# Redesigning a minibinder against a MoaD/ThiS family protein

Our target was a MoaD/ThiS family protein from Candidatus Thorarchaeota, with this sequence: MRVTLLFRGPLAKKFKEGIIEVELDNNANLLDLLSIVIEREGNVRDVWSSPEMIDRDALILCNGIDIGLSRGLDTKMTEGDVIMVLPLIHGG

We started from this 89-residue minibinder: MSEKEYEEYLKEMDELFSLAIKILNGNKDSLSKKDFDLLSKLFDDLINKYGKDKKSKAKVRADIAKKAADELSDKMYNKLSPVMRKLKQ

Predicted complex (target, then binder):
């Protein structure tokens, strides 16, 4: 399935204009998505070494809804999901 | 929320950000304690006025975060960061 990750705020310029498209296995969750992004993107990996660190430092929305209202990092991904990451810390 | 209430919400959000921009422009590198406390209270007041339960409060916080990311320069956003960190649940 295909999912889009949007980084917003000061860090967006470091992450390919803040837009990353990822192809996932059909049973993937948000933890899997963020793990793949950390592995692929040196600019992300320089700031965060794990999905848990991203969730600590940012507000994460799945289709506009705070993942804390769902299952957090265990939230299942579906085709066409848009994940917005709004970092709440200084950009580096 | 009614259409009228939603229009009032958007208007108050715009007014809050207009004030926030003025405050941020008056602070060179970081917010003074007075300005940090003022902005924190203003965001909290908006969240509590238009967020009645856990879900609606989270929606207001998300709207604040999105508007900040969309409308503030990187410099202003970085100055506001201590206030923004309070948006995390």
């Amino acid at each position: 399935m295909r999912v889009t990750l949007l980084f917003r705020g000061p860090l967006a310029k470091k992450f390919k204009e803040g837009i990353i498209e990822v192809e996932l296995d059909n049973n993937a969750n948000l933890l899997d998505l963020l793990s793949i992004v950390i592995e692929r993107e040196g600019n992300v990996r320089d700031v965060w070494s794990s999905p848990e660190m991203i969730d600590r430092d940012a507000l994460i929305l799945c289709n506009g809804i705070d993942i804390g209202l769902s299952r957090g990092l265990d939230t299942k991904m579906t085709e066409g999901d848009v994940i917005m990451v709004l970092p709440l810390i200084h950009g580096g | 929320m009614s259409e009228k209430e939603y229009e009032e919400y958007l208007k108050e959000m715009d007014e809050l950000f207009s004030l926030a921009i003025k405050i941020l422009n008056g602070n060179k590198d970081s917010l003074s304690k007075k300005d940090f406390d003022l902005l924190s209270k203003l965001f909290d007041d908006l969240i509590n006025k238009y967020g009645k339960d856990k879900k609606s409060k989270a929606k207001v916080r998300a709207d604040i975060a999105k508007k900040a990311a969309d409308e503030l320069s990187d410099k202003m956003y970085n100055k506001l960061s201590p206030v923004m960190r309070k948006l995390k649940q």

All the structures and binding outcomes here are computational predictions, and none has been measured.

## L38E/R85S/K88M

We began with three mutations at once. Binder Leu38, on helix 2, had no steady contact with the target. On helix 4, Arg85 lay against target Leu88 and Ile89. Binder Lys88 formed a salt bridge with target Asp55, hydrogen-bonded to the backbone of target Asp55 and Ala58, and rested on target Ala58 and Leu88.

The calculation strongly disfavored this design and could not place it on the target with confidence. Losing the helix 4 contacts was a plausible cause, but we could not single out one mutation. The starting design remained the running best.

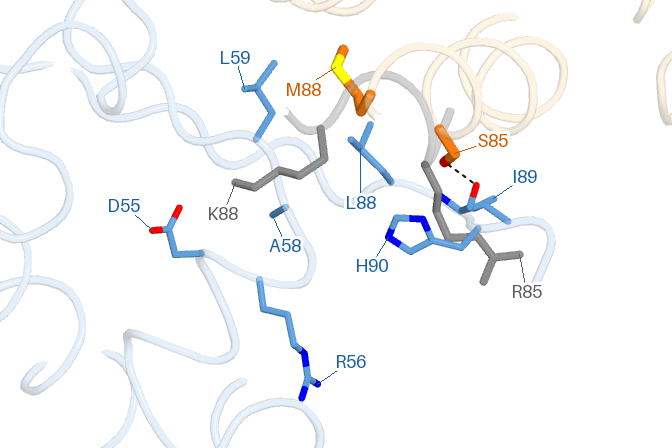
R85S and K88M near target Asp55, Ala58, Leu88 and Ile89, with old side chains in gray, new ones in orange and target residues in blue. In every panel, a dashed line is a polar contact in that particular model; the description keeps to bonds found in a majority of the models.

## R85V

Next, binder Arg85 alone was changed, putting valine where arginine had covered target Leu88 and Ile89.

Predicted affinity was far lower, and again no reliable binding mode emerged. You might expect valine to suit two greasy neighbors, but it is short and branches close to the backbone. It probably could not replace arginine's reach and broad, flat end.

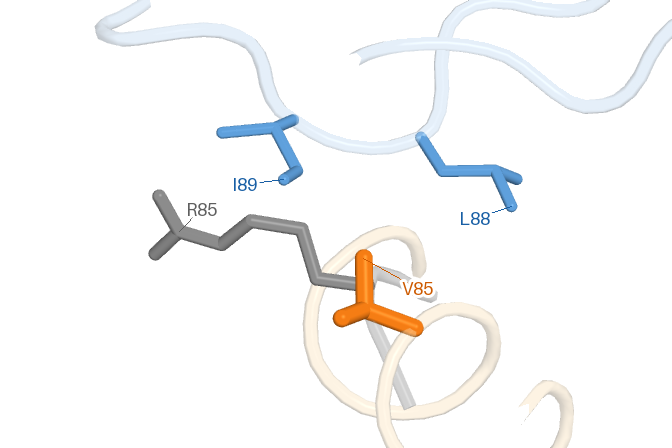
R85V beside target Leu88 and Ile89.

## N78Y

Binder Asn78, also on helix 4, sat against target His90. This design replaced it with tyrosine.

It underperformed the starting design in silico. The tyrosine still met His90 and also reached target Pro10 and Gly91, so touching more of the target was no guarantee of improvement. Perhaps the ring fitted awkwardly among these loops, though the contacts did not show why.

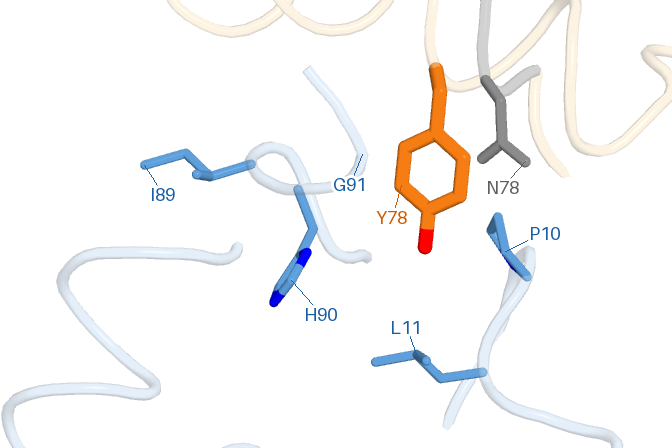
N78Y among target Pro10, His90 and Gly91.

## R85F

We came back to binder Arg85 and its partners, target Leu88 and Ile89, this time with phenylalanine.

The modelled interface improved, and R85F became the running best. Phe85 touched the same two residues, so the gain probably lay in the quality of the fit. An aromatic ring can cover leucine and isoleucine with a wide nonpolar face, without bringing a charge next to them.

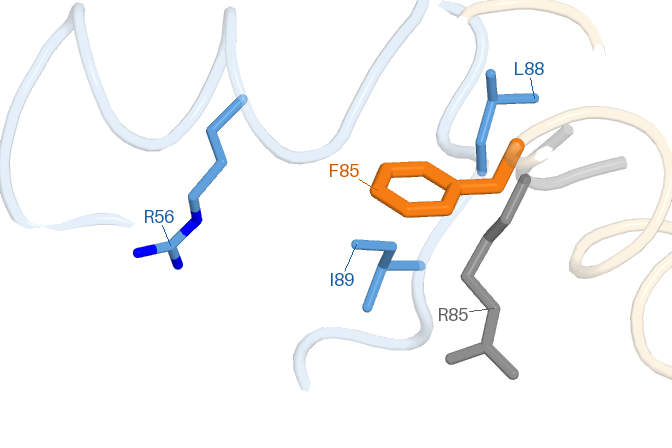
R85F with target Arg56, Leu88 and Ile89.

## F85K

Now the binder's new Phe85, lying on target Leu88 and Ile89, was exchanged for lysine.

This design was predicted to bind far worse, and its placement on the target became uncertain. Notice that lysine is long and positive, as the original arginine was. Length and charge were apparently not enough, and the feature shared by arginine and phenylalanine, a flat end group, may have mattered more.

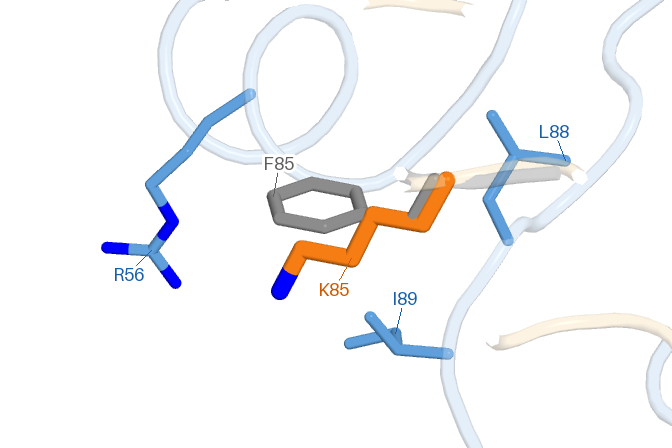
F85K with target Arg56, Leu88 and Ile89.

## K66Q

Over on helix 3, binder Lys66 leaned on Leu61 and Met84 in the target's strands. Here it became glutamine.

The modelled interface deteriorated sharply. The binder shifted on the target, and Gln66 only grazed target Arg8. Lysine had probably been contributing through its hydrocarbon stem, and a shorter side chain ending in a polar amide seemed a poor substitute on that nonpolar patch.

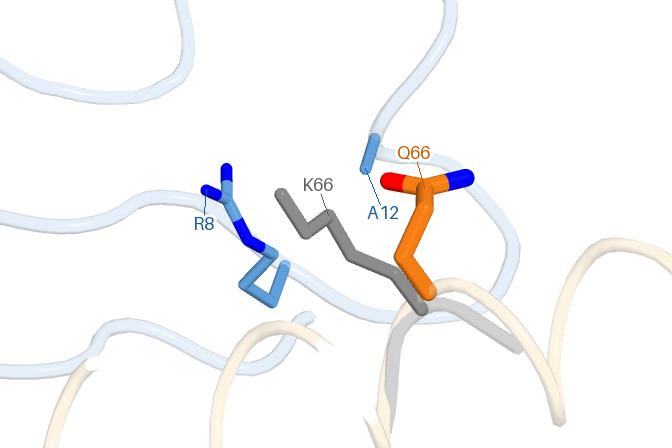
K66Q near target Arg8 and Ala12, with the earlier binder laid onto the new pose.

## D70K

One helical turn along, binder Asp70 made a salt bridge with target Arg8. A mutation to lysine reversed its charge.

Predicted affinity fell far below that of the running best. Lys70 found no steady partner, and binder Ala69 also lost its contact with Arg8. The likely reason was electrostatic: an attraction had been removed, and a positive charge now stood near another.

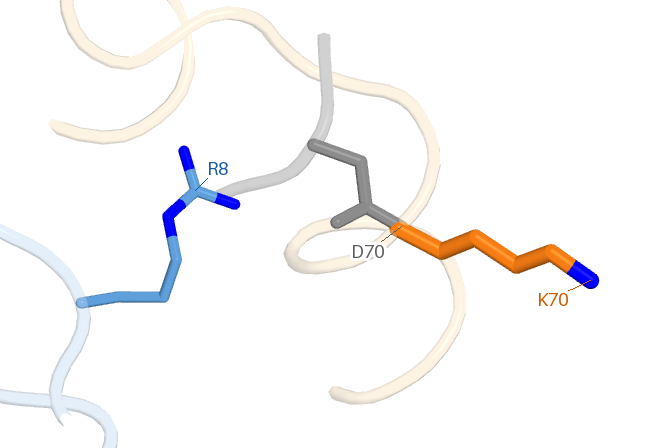
D70K beside target Arg8.

## K66I

Then binder Lys66, which rested on target Leu61 and Met84, was changed to isoleucine.

The calculation favored this design, and K66I joined R85F in the running best. Ile66 kept the contact with Leu61 but not Met84, while binder Lys88 gained one with target Ala58. Taken with the glutamine result, this suggested that the position called for nonpolar surface against Leu61 and could do without the charge.

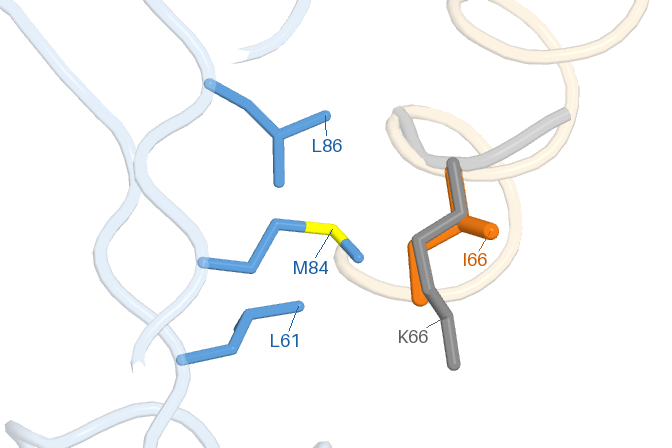
K66I with target Leu61, Met84 and Leu86.

## N25D

Binder Asn25, on helix 1, made no steady contact with the target. It became aspartate, which has a similar shape but a negative charge.

This design outperformed the running best in silico, so N25D was carried forward. Asp25 did not engage the target either, and binder Lys88 lost its packing against target Ala58. The contacts did not explain the gain. An effect on the binder's overall charge or fold was possible, but only a guess.

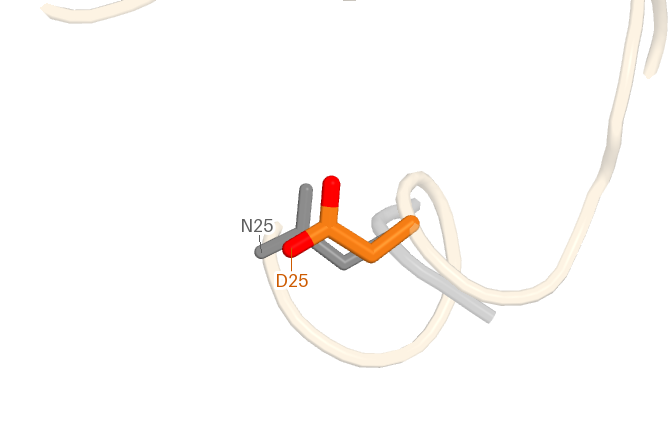
N25D, with no target residue close enough to be drawn.

## K55R/Y77Q/F85Y

Three interface positions then changed together. Binder Lys55 touched target Leu69, and Phe85 covered target Leu88 and Ile89. Binder Tyr77 lay on target Pro10 and hydrogen-bonded to the backbone of target Pro87.

The combination was predicted to bind much worse. Arg55 held on to Leu69, but Gln77 merely brushed target Gly9 and His90, and Tyr85 retained only Ile89. Binder Ala65, Asp74 and Ser81 also came away from target Leu86, Pro10 and Leu88, respectively. Losing the ring and hydroxyl of Tyr77 was a reasonable suspect, although the other two mutations could have contributed.

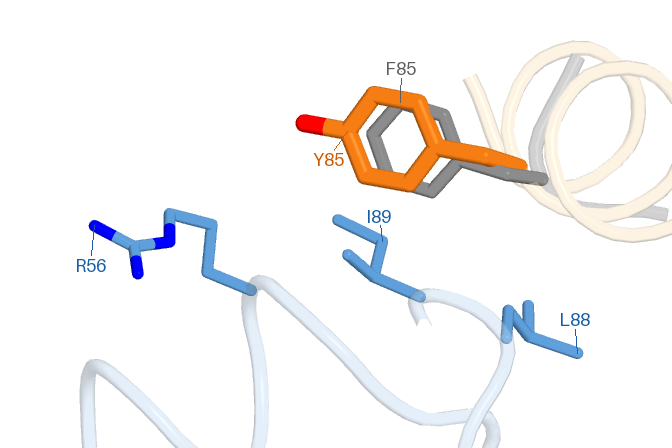
F85Y with target Arg56, Leu88 and Ile89.

## A69F

Binder Ala69, on helix 3, set its methyl group against target Arg8. What happened with phenylalanine there?

The design underperformed by a wide margin in silico. Phe69 reached target Arg8, Gly9 and Leu86, and binder Lys88 regained its packing on target Ala58. But binder Ala65 lost Leu86, and both Asp74 and Tyr77 lost target Pro10. The ring may have acted as a wedge, making its own contacts at its neighbors' expense.

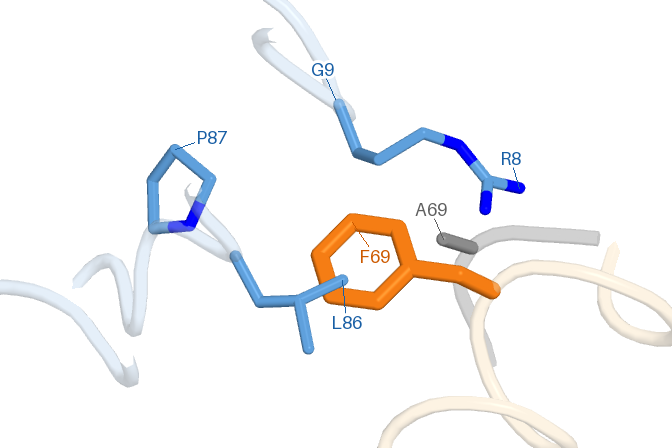
A69F among target Arg8, Gly9, Leu86 and Pro87.

## F85R

In this design binder Phe85, the partner of target Leu88 and Ile89, reverted to arginine, now with K66I and N25D present.

Predicted affinity was lower. Arg85 lay against Leu88 and hydrogen-bonded to its backbone, but no longer touched Ile89. Binder Asn78 added a hydrogen bond to the backbone of target Gly91. Those polar gains apparently did not make up for the ring's nonpolar coverage, and Phe85 stayed.

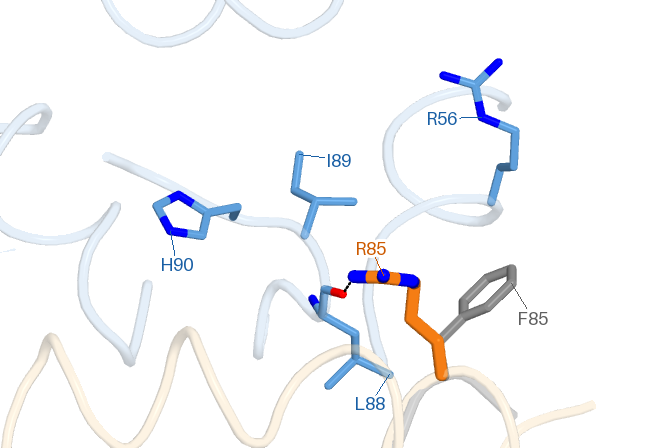
F85R near target Leu88, Ile89 and His90.

## K54L/K55Q/D70A

These mutations all fell on helix 3. Binder Lys54 and Lys55 both rested on target Leu69, while Asp70 paired with target Arg8.

The design was heavily disfavored by the calculation, which gave no dependable arrangement of the complex. Removing the salt bridge was a likely contributor, given what we saw with D70K, but its effect could not be separated from the loss of the two lysines.

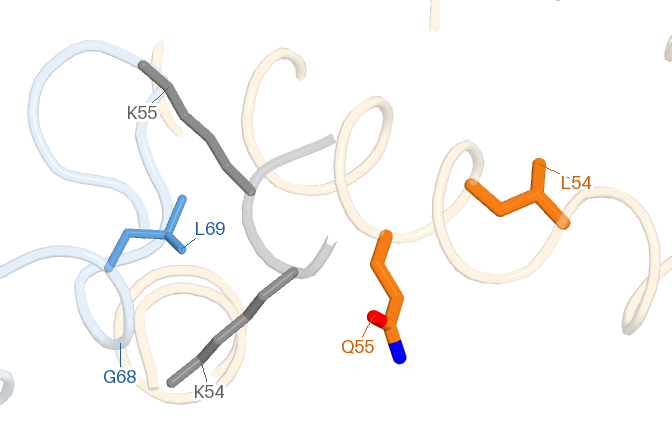
K54L and K55Q near target Gly68 and Leu69, with the variant laid onto the earlier design's pose.

## M84L

The binder's own Met84, on helix 4, touched target Leu88. It was swapped for leucine, another nonpolar residue.

The modelled interface deteriorated. Leu84 still met Leu88, but contacts elsewhere were rearranged. Binder Ile66 reached the target's Met84, and binder Ala69 and Tyr77 picked up target Leu86 as Ala65 lost it. Binder Lys88 gave up its hydrogen bond to the backbone of target Ala58. Possibly the branched leucine adapted less easily than flexible methionine, though the contacts gave no clear answer.

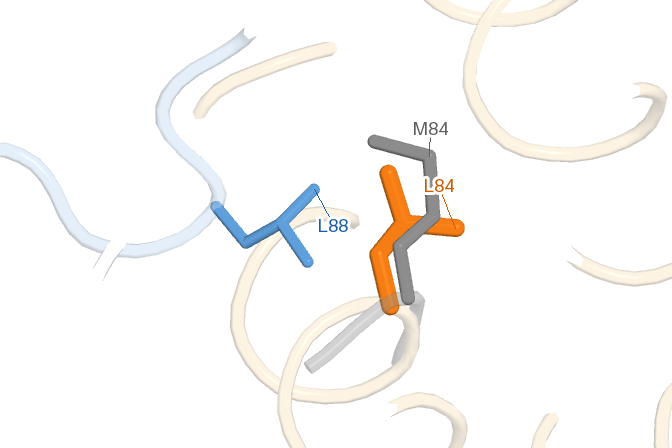
Binder mutation M84L beside target Leu88.

## R61M/A65V/M76A

Here three binder residues changed. On helix 3, Arg61 made only glancing contact with target Leu59, and Ala65 sat on target Leu86. Met76, on helix 4, had no steady target partner.

This design was predicted to bind better, and all three mutations entered the running best. Val65 contacted target Leu59, Leu86 and Leu88, while Met61 and Ala76 made no lasting contact. Binder Lys88 settled against Leu59 and lost its hydrogen bonds to the backbone of target Asp55 and Ala58. It was tempting to think that valine had filled a gap among the leucines, but A65V was never tested alone, so the credit belonged to the set.

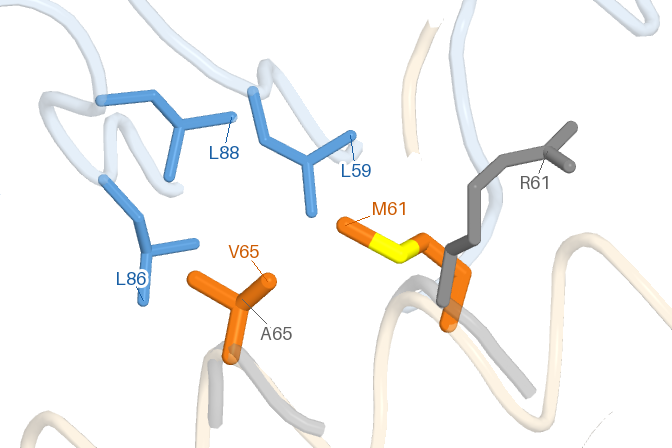
A65V and R61M with target Leu59, Leu86 and Leu88.

## I66F/D70H/Y77I

This design altered both contacting helices. Binder Ile66 had rested on target Leu61, and Asp70 had paired with target Arg8. Tyr77 had engaged target Pro10 and the backbone of Pro87.

Predicted affinity dropped steeply, and the binder could not be positioned with confidence. Histidine lacks aspartate's negative charge, isoleucine lacks tyrosine's ring and hydroxyl, and phenylalanine might have crowded position 66. Any of these could have mattered, and none was kept.

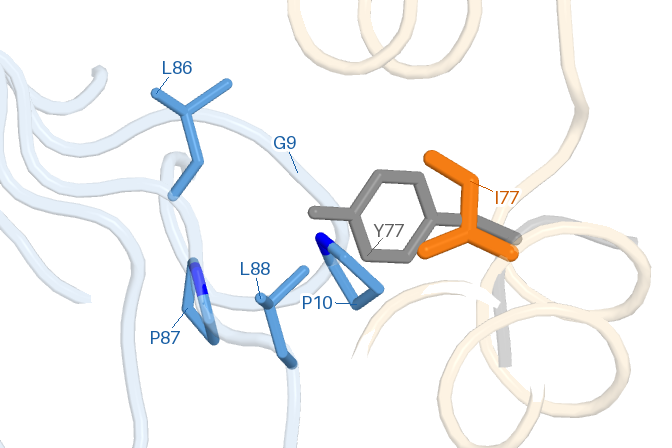
Y77I near target Gly9, Pro10 and Pro87, with the variant laid onto the earlier design's pose.

## N25D/R61M/A65V/K66I/M76A/R85F

The best design overall carried these six mutations. It was predicted to bind far better than the starting design, and its interface was modelled with confidence.

Here is its sequence: MSEKEYEEYLKEMDELFSLAIKILDGNKDSLSKKDFDLLSKLFDDLINKYGKDKKSKAKVMADIVIKAADELSDKAYNKLSPVMFKLKQ

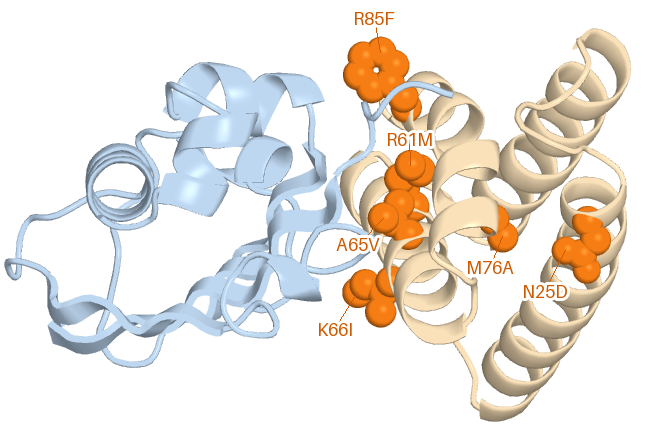
The whole final complex, with the target in pale blue, the binder in pale orange and side chains that differ from the start as orange spheres.

So what does this target want from a binder? The predictions favored helices 3 and 4 covering its nonpolar strands and adjoining loops with closely fitted side chains. At binder position 85, that meant phenylalanine over target Leu88 and Ile89, and at 66, isoleucine against target Leu61. Methionine was preferred to leucine at binder position 84. Val65 sat among target Leu59, Leu86 and Leu88, though it was favored only as part of a set.

The predictions also favored keeping binder Asp70 as an acidic partner for target Arg8, with a small residue beside it at 69. Tyr77, which met target Pro10 and Pro87, looked worth keeping, although it was only ever changed in combination. Asp25 was favored for reasons the interface did not reveal.

As for what to avoid, the calculation disfavored valine or lysine at binder position 85, glutamine at 66, a positive charge at 70, and bulky rings at 69 or 78, even when those rings touched more of the target.